Biochemist: The target is a DUF3617 domain-containing protein from Alcanivoracaceae: MRFPSTLLALTGLLALPFTASAADPNIQPGEWEYANVTVMTMGDQKMPPQEDSHRECVTAEDLQNIDLLAGEGMEGCEVKNMNMQRSRMRYTVSCAADDGTRYTMNADMRMNGTTSEGVIKGDMDTPMGPMSMHITVSGRRLGDC

The starting minibinder has 63 residues: MLEELKEALIKMLRQIYYMQRRLVFFKSSDDDDEKFEDRMDSFVSKFMSPEFLEFLYEIFDKR

The two are predicted to dock like this:
């Protein structure tokens, strides 16, 4: 009865859990068709709804590198209150333009693999007074690019 | 002054369209998409109709 090797078996305990990243959105890469309806309101006056649709090729790289502030046109913007889940993304973007105009957009998007839908609400203080926008969005995957 | 107001509105509408591309389409780059610029200009133009501009001018005069 003599195995005197008692104490050297406690190494490798560096169990540092790196919680990886936020969940990836439940969006399948491919050719998507998006439709939106925009209603702008100034004060208590509403413009007629403006409809638009187009197609985008959404790549796996797009979905792996979501940066809401990337690219031109987003200077002076800040992302707040971000909540990203696989099936739902909610966030706020707040911006200040060069002329001192401030605006905020709140997004609540749901993603179901091959479809998506959501609402974007914008509020803006403009030189012409307060303005708001309400954008209803729907998307569907048509296939591969 | 009225033209300055119109230019500010155009700038804001363009910036909103950029935000929509990020928020809805998950596209992080606009560098090589000439059609994106055309779509953005089309979006802005929907808010430059005579009816909409008249609506804005009426609100502006009330201030």

Where does it sit?

Structural biologist: Binder helix 1 lies along a hydrophobic, methionine-rich face of the target's strands. The following loop reaches target D62 and L63, while helices 2 and 3 cover the area around target M40. All structures and binding effects here are computed, not measured. Each design is compared with the reference, the best binder so far.

Biochemist: Is F26L+L56M a weaker or stronger partner for the target?

Structural biologist: Neither, by prediction. In the loop, leucine keeps target L63, I66 and M89, trading I27 and M111 for P25. In helix 3, methionine reaches target M47. Both positions stay hydrophobic, perhaps explaining the tolerance.

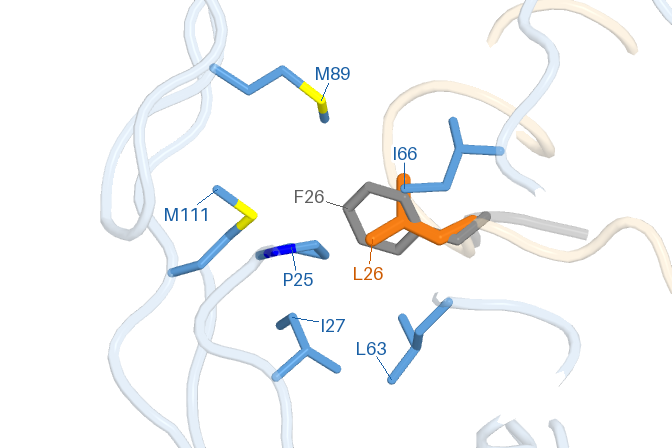
F26L, old side chain gray and new orange, with target I27, L63, I66 and M89 in blue. Here and below, any dashes link polar atoms that lie close in one sampled model; only those that persist from model to model count as bonds in the text.

Biochemist: Is R21Y predicted to be the better binder?

Structural biologist: No, predicted comparable. Tyrosine only grazes target E56, where arginine forms a salt bridge, so that bridge seems dispensable.

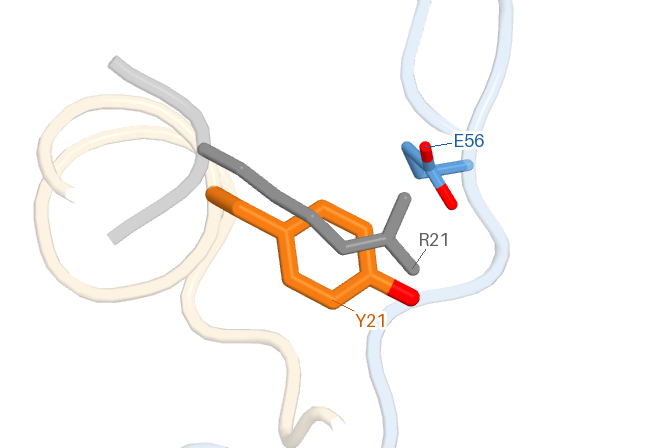
R21Y beside target E56.

Biochemist: Would you expect M19I+R22L to loosen the hold?

Structural biologist: Yes, the predicted hold loosens. In helix 1, position 19 loses target Y103, and position 22 keeps target L68 but loses its hydrogen bond to the A70 backbone. Either replacement could be responsible.

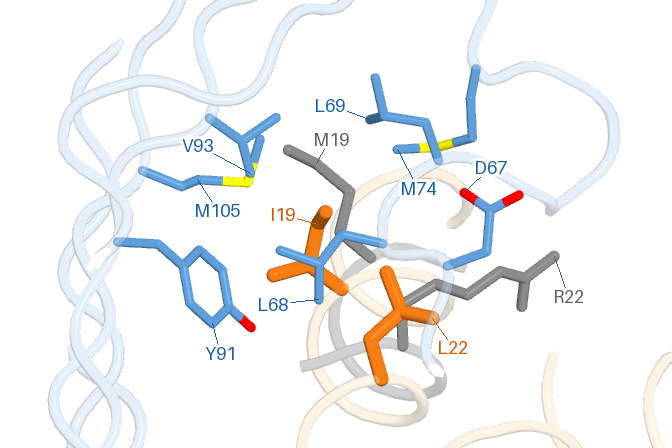
M19I+R22L with target L68, M74, V93 and M105.

Biochemist: Does V24W outperform the reference?

Structural biologist: No, they are predicted to bind alike. Late in helix 1, tryptophan keeps target Y34 and V137 and adds M109, G118 and I120, without evident benefit.

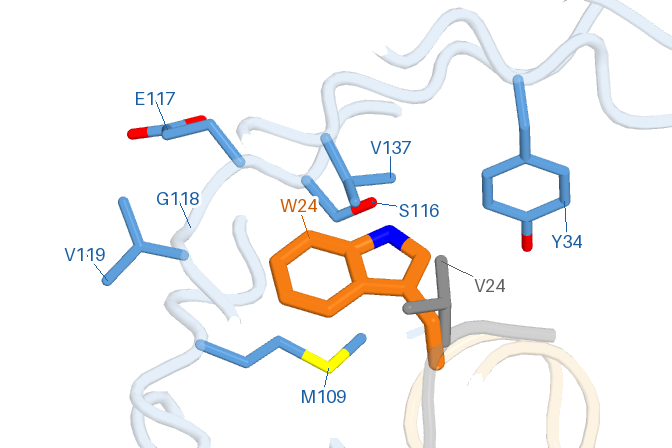
V24W with target Y34, M109, G118 and V137.

Biochemist: Does Q15S make a weaker or stronger partner?

Structural biologist: Far stronger, by prediction, and it becomes the reference. This helix 1 serine keeps glutamine's hydrogen bonds to target Y103 and the G73 backbone, and adds contact with M105. The shorter side chain may let the helix settle better, since binder L5, A8 and K11 also gain contacts.

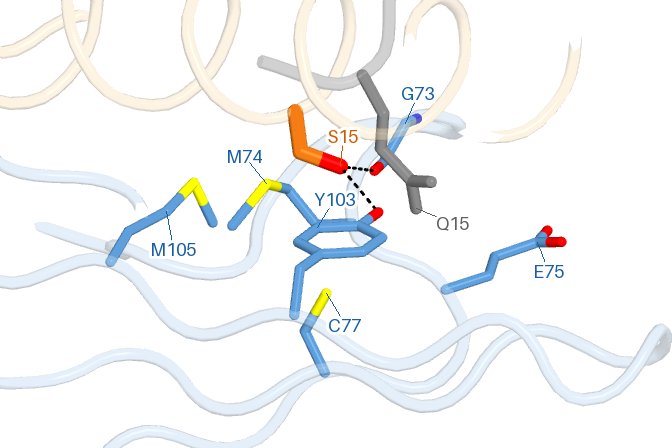
Q15S with target G73, Y103 and M105.

Biochemist: Is S15L+K46T predicted to bind better?

Structural biologist: No, predicted far worse. Leucine touches target M74, C95, Y103 and M105, but its side chain cannot make serine's hydrogen bonds. In helix 2, threonine gives up lysine's salt bridge to target D52. Both polar losses may matter.

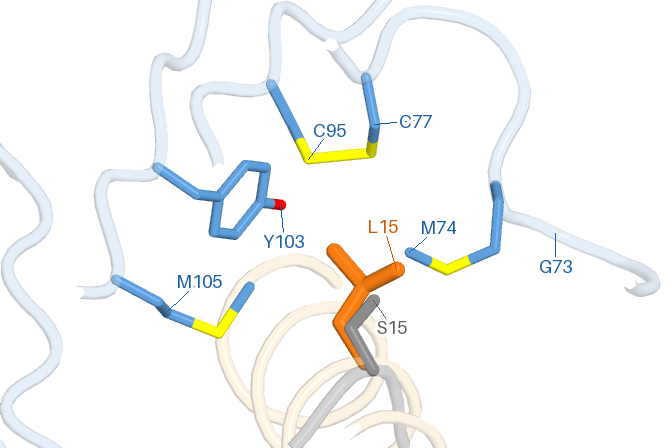
S15L with target G73, M74, C95 and Y103.

Biochemist: Would you expect Y18K+V24Q to loosen the hold?

Structural biologist: Yes, it loosens in the model. In helix 1, tyrosine's broad contact with target G71 through M74 gives way to a hydrogen bond to the E72 backbone. Binder Q24 gains hydrogen bonds to target Y34 and N36. Losing the ring may outweigh those, though neither replacement is isolated.

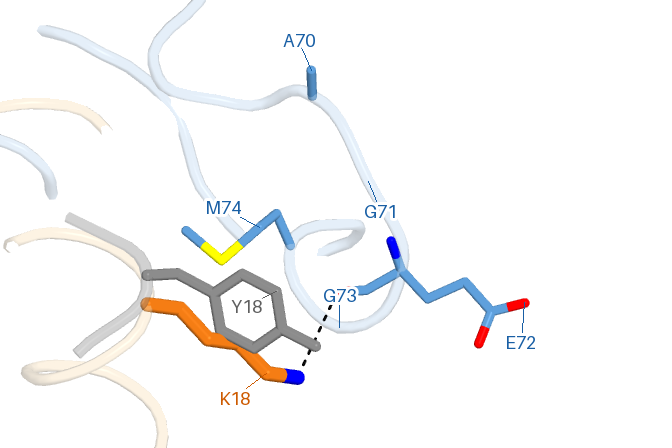
Y18K with target G71, E72, G73 and M74.

Biochemist: Does M19I alone outperform the reference?

Structural biologist: No, it is predicted to underperform. Isoleucine keeps target Y91, V93 and M105 and gains M74, but loses A107 and I120. Methionine's longer, flexible chain probably fits this hydrophobic patch better than a branched one.

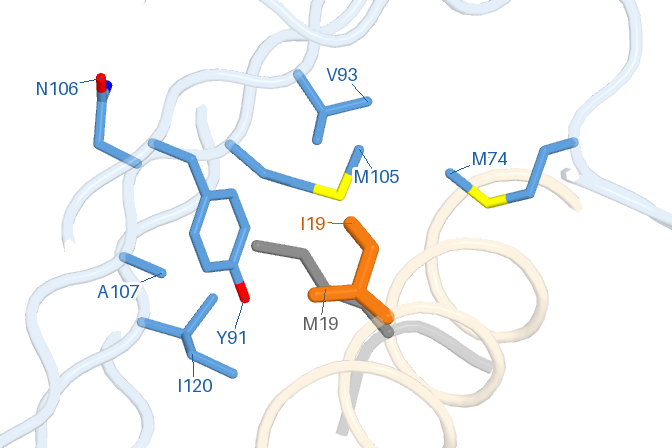
M19I with target M74, M105, A107 and I120.

Biochemist: Is L23N a weaker or stronger partner?

Structural biologist: Weaker, the prediction suggests. This helix 1 position gains a hydrogen bond to target Y91 but loses M109 and I120. Placing an amide among nonpolar groups probably costs more than the bond repays.

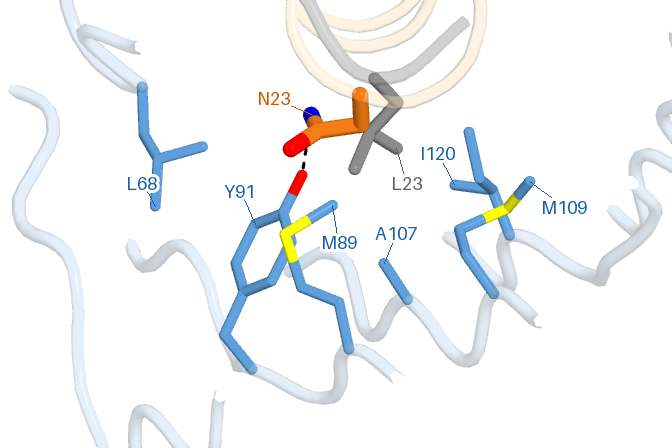
L23N with target M89, Y91, M109 and I120.

Biochemist: Is F25T predicted to be the better binder?

Structural biologist: Yes, predicted better, and it joins Q15S in the reference. At the end of helix 1, threonine keeps target Y34, E56 and V58 while shedding W32, H54 and R55. The contacts alone don't explain the gain, though binder K11 picks up hydrogen bonds farther along the helix.

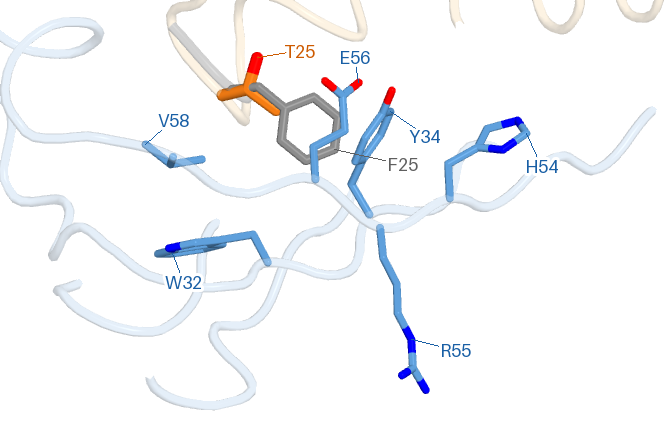
F25T with target W32, Y34, E56 and V58.

Biochemist: Would you expect E4D+L23A+V24Q to loosen the hold?

Structural biologist: No, the predicted hold tightens, and all three carry forward. Binder D4 remains near the like-charged target D99. Alanine keeps only target M109, giving up Y91, A107 and I120. Where valine simply touches target Y34, glutamine also reaches V137, hydrogen-bonds to N36 and bonds to Y34 through its backbone. Those bonds may help, but V24Q also appears in a weaker design, so the credit stays shared.

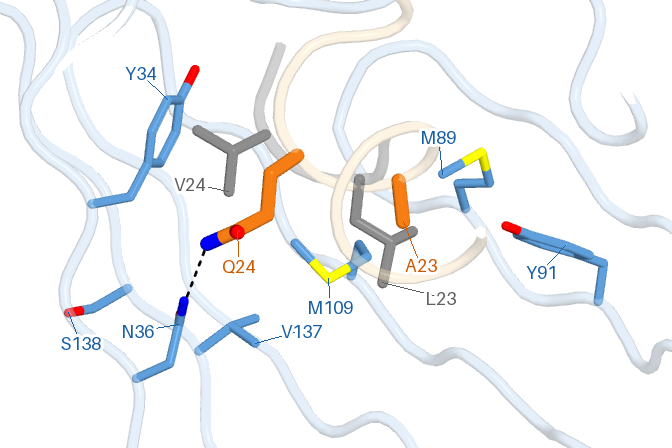
L23A+V24Q with target Y34, N36, M109 and V137.

Biochemist: Does F47V+F55L outperform the reference?

Structural biologist: Yes, it is predicted to, and becomes the new reference. In helix 2, valine keeps target M40 and M133 but drops T38 and Q50. In helix 3, leucine keeps target Q45 but drops M42. Smaller hydrophobic groups may seat these helices more comfortably, though their separate effects are unknown.

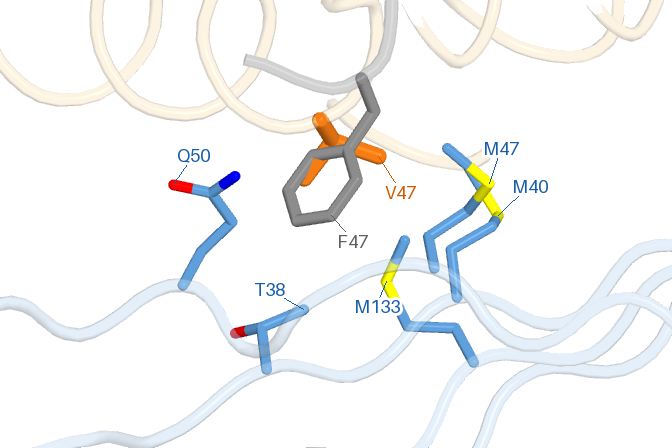
F47V with target T38, M40, Q50 and M133.

Biochemist: Is K11E a weaker or stronger partner?

Structural biologist: Apparently neither, as modelled. This helix 1 position trades hydrogen bonds to target Y103 and the E75 backbone for one to the D98 backbone, close to that residue's negative charge. Gains and losses may cancel.

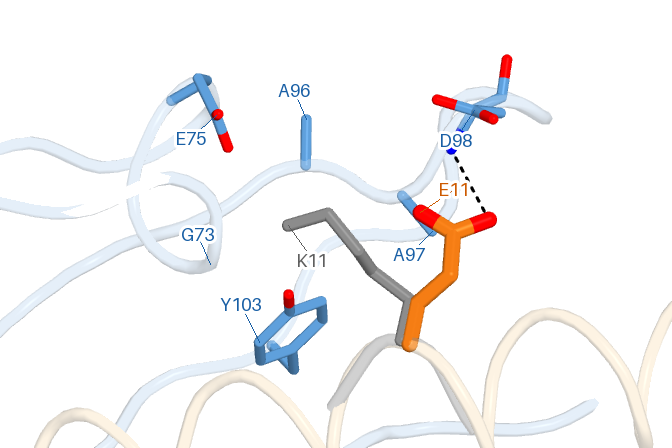
K11E with target E75, A97, D98 and Y103.

Biochemist: Is F43L predicted to bind better?

Structural biologist: No, predicted worse. This helix 2 position switches from target T38 to D52, and binder R39 loses its salt bridge to target E56. The ring may help position the helix.

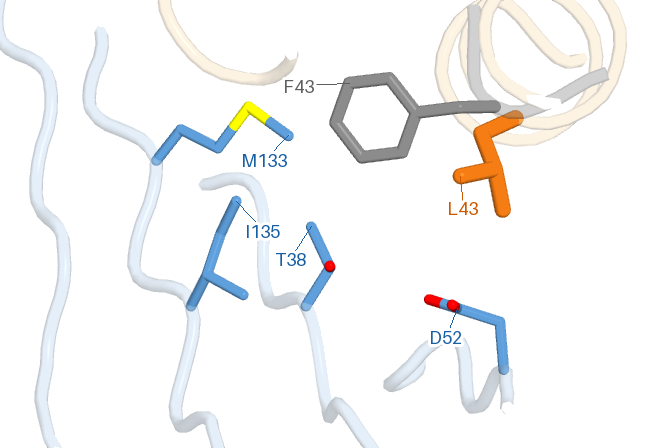
F43L with target T38 and D52.

Biochemist: Would you expect D4N+S28M+K46Y to loosen the hold?

Structural biologist: Yes, the computed hold loosens. Asparagine removes a like charge near target D99, and tyrosine touches target Q50 as lysine does. In the loop, methionine rests against target D67 and A70 but loses serine's hydrogen bonds to the N65 and D67 backbones. That loss is a plausible cause, though not an isolated one.

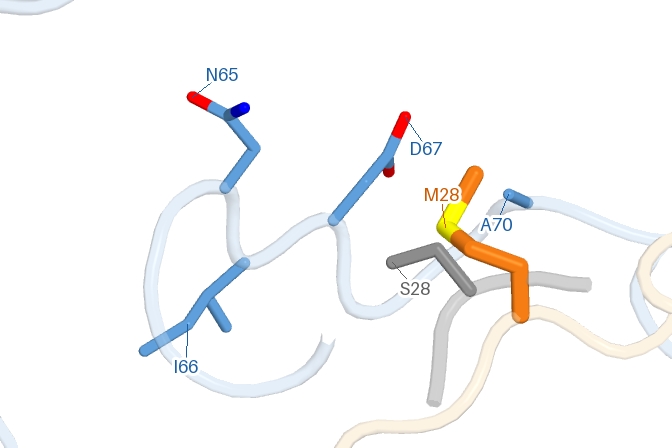
S28M with target N65, D67 and A70.

Biochemist: Does M12L outperform the reference?

Structural biologist: No, predicted binding is alike. In helix 1, leucine loses target G122 and D123 but keeps Y103, M124 and M131, which seems to be enough hydrophobic contact.

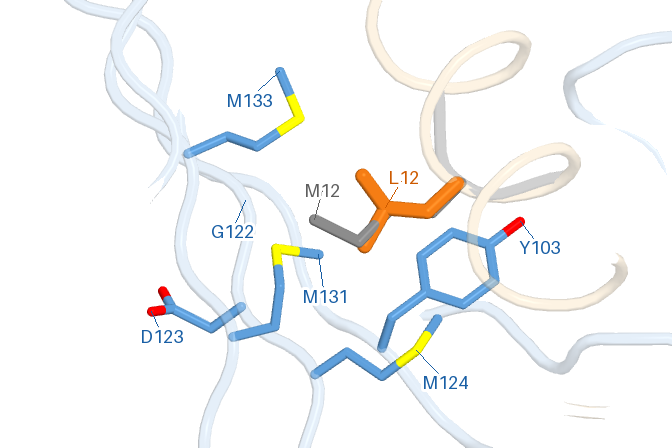
M12L with target Y103, M124 and M131.

Biochemist: Is K11E+Q20I a weaker or stronger partner?

Structural biologist: Neither, by prediction. Glutamate again trades lysine's hydrogen bonds for one to the target D98 backbone. In helix 1, isoleucine keeps target I120 and swaps V137 for I135, plausibly an even exchange.

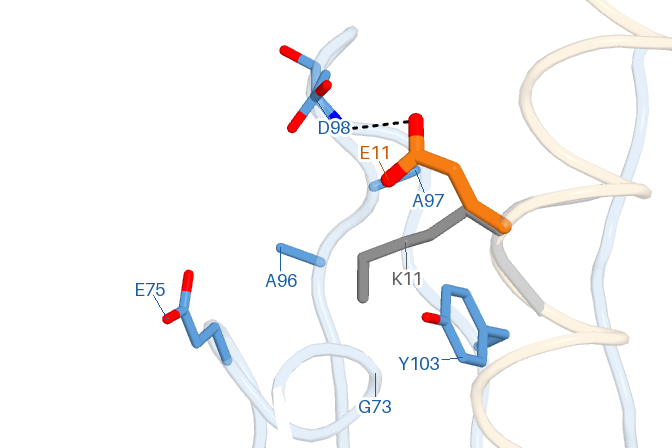
K11E with target A97, D98 and Y103.

Biochemist: Is A23I+F26G+R39L predicted to be the better binder?

Structural biologist: No, predicted worse. Isoleucine adds target Y91, but glycine all but abandons the ring's pocket, which includes target I27, L63, I66, M89 and M111. In helix 2, leucine keeps target H54 but loses the E56 salt bridge. The emptied pocket is a likely contributor, though the three effects can't be separated.

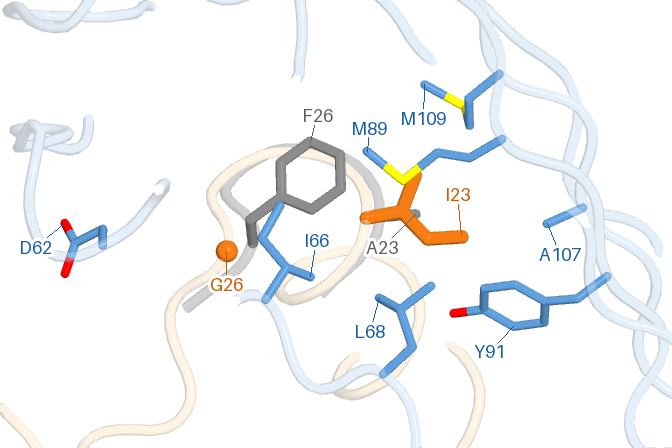
A23I+F26G with target I66, M89, Y91 and M109.

Biochemist: Would you expect S42R to loosen the hold?

Structural biologist: No, the predicted hold is about the same. Neither side chain makes lasting contact with the target from this helix 2 position.

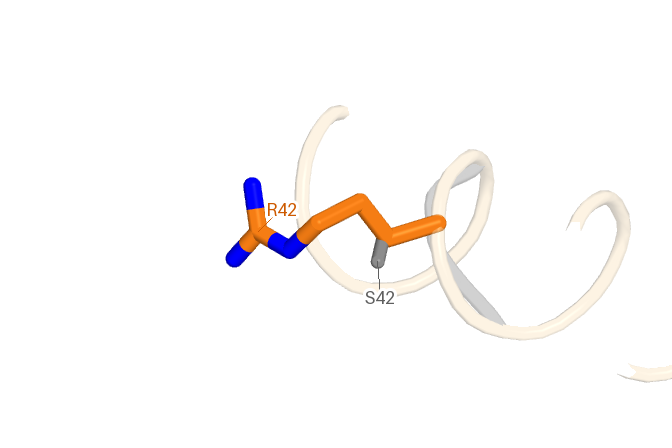
S42R, with no target residue close enough to draw.

Biochemist: Which design is best overall?

Structural biologist: E4D+Q15S+L23A+V24Q+F25T+F47V+F55L, which has a confidently modelled interface and is predicted to bind far better than the start: MLEDLKEALIKMLRSIYYMQRRAQTFKSSDDDDEKFEDRMDSFVSKVMSPEFLELLYEIFDKR

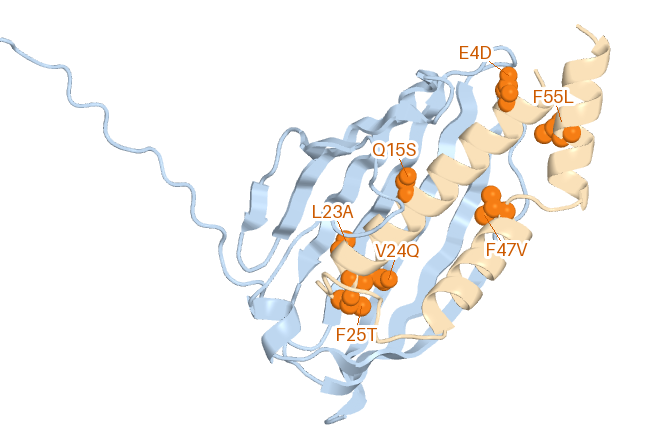
The final complex, with the target pale blue, the binder pale orange and the replaced side chains as orange spheres.

Biochemist: What does this target want from a binder?

Structural biologist: The predictions favor an interface carried by helix 1 and its loop. That means a small hydrogen-bonding serine at 15 facing target G73 and Y103, a flexible methionine at 19, and threonine over phenylalanine at 25. Helix 2 does better with phenylalanine than leucine at 43.

Less certainly, because the replacements come in groups, they favor tyrosine at 18, arginine at 22, alanine at 23 with glutamine at 24, a sizeable hydrophobic group at 26, serine at 28, and smaller hydrophobic groups at 47 and 55. Binder positions 11, 12, 20, 21 and 42 tolerate the alternatives tried.

They argue against isoleucine at 19, asparagine at 23 and, probably, emptying the pocket at 26 or trading the hydrogen bonds at 15 and 28 for nonpolar bulk. Fit appears to matter more than size, since the predicted gains mostly come with smaller side chains.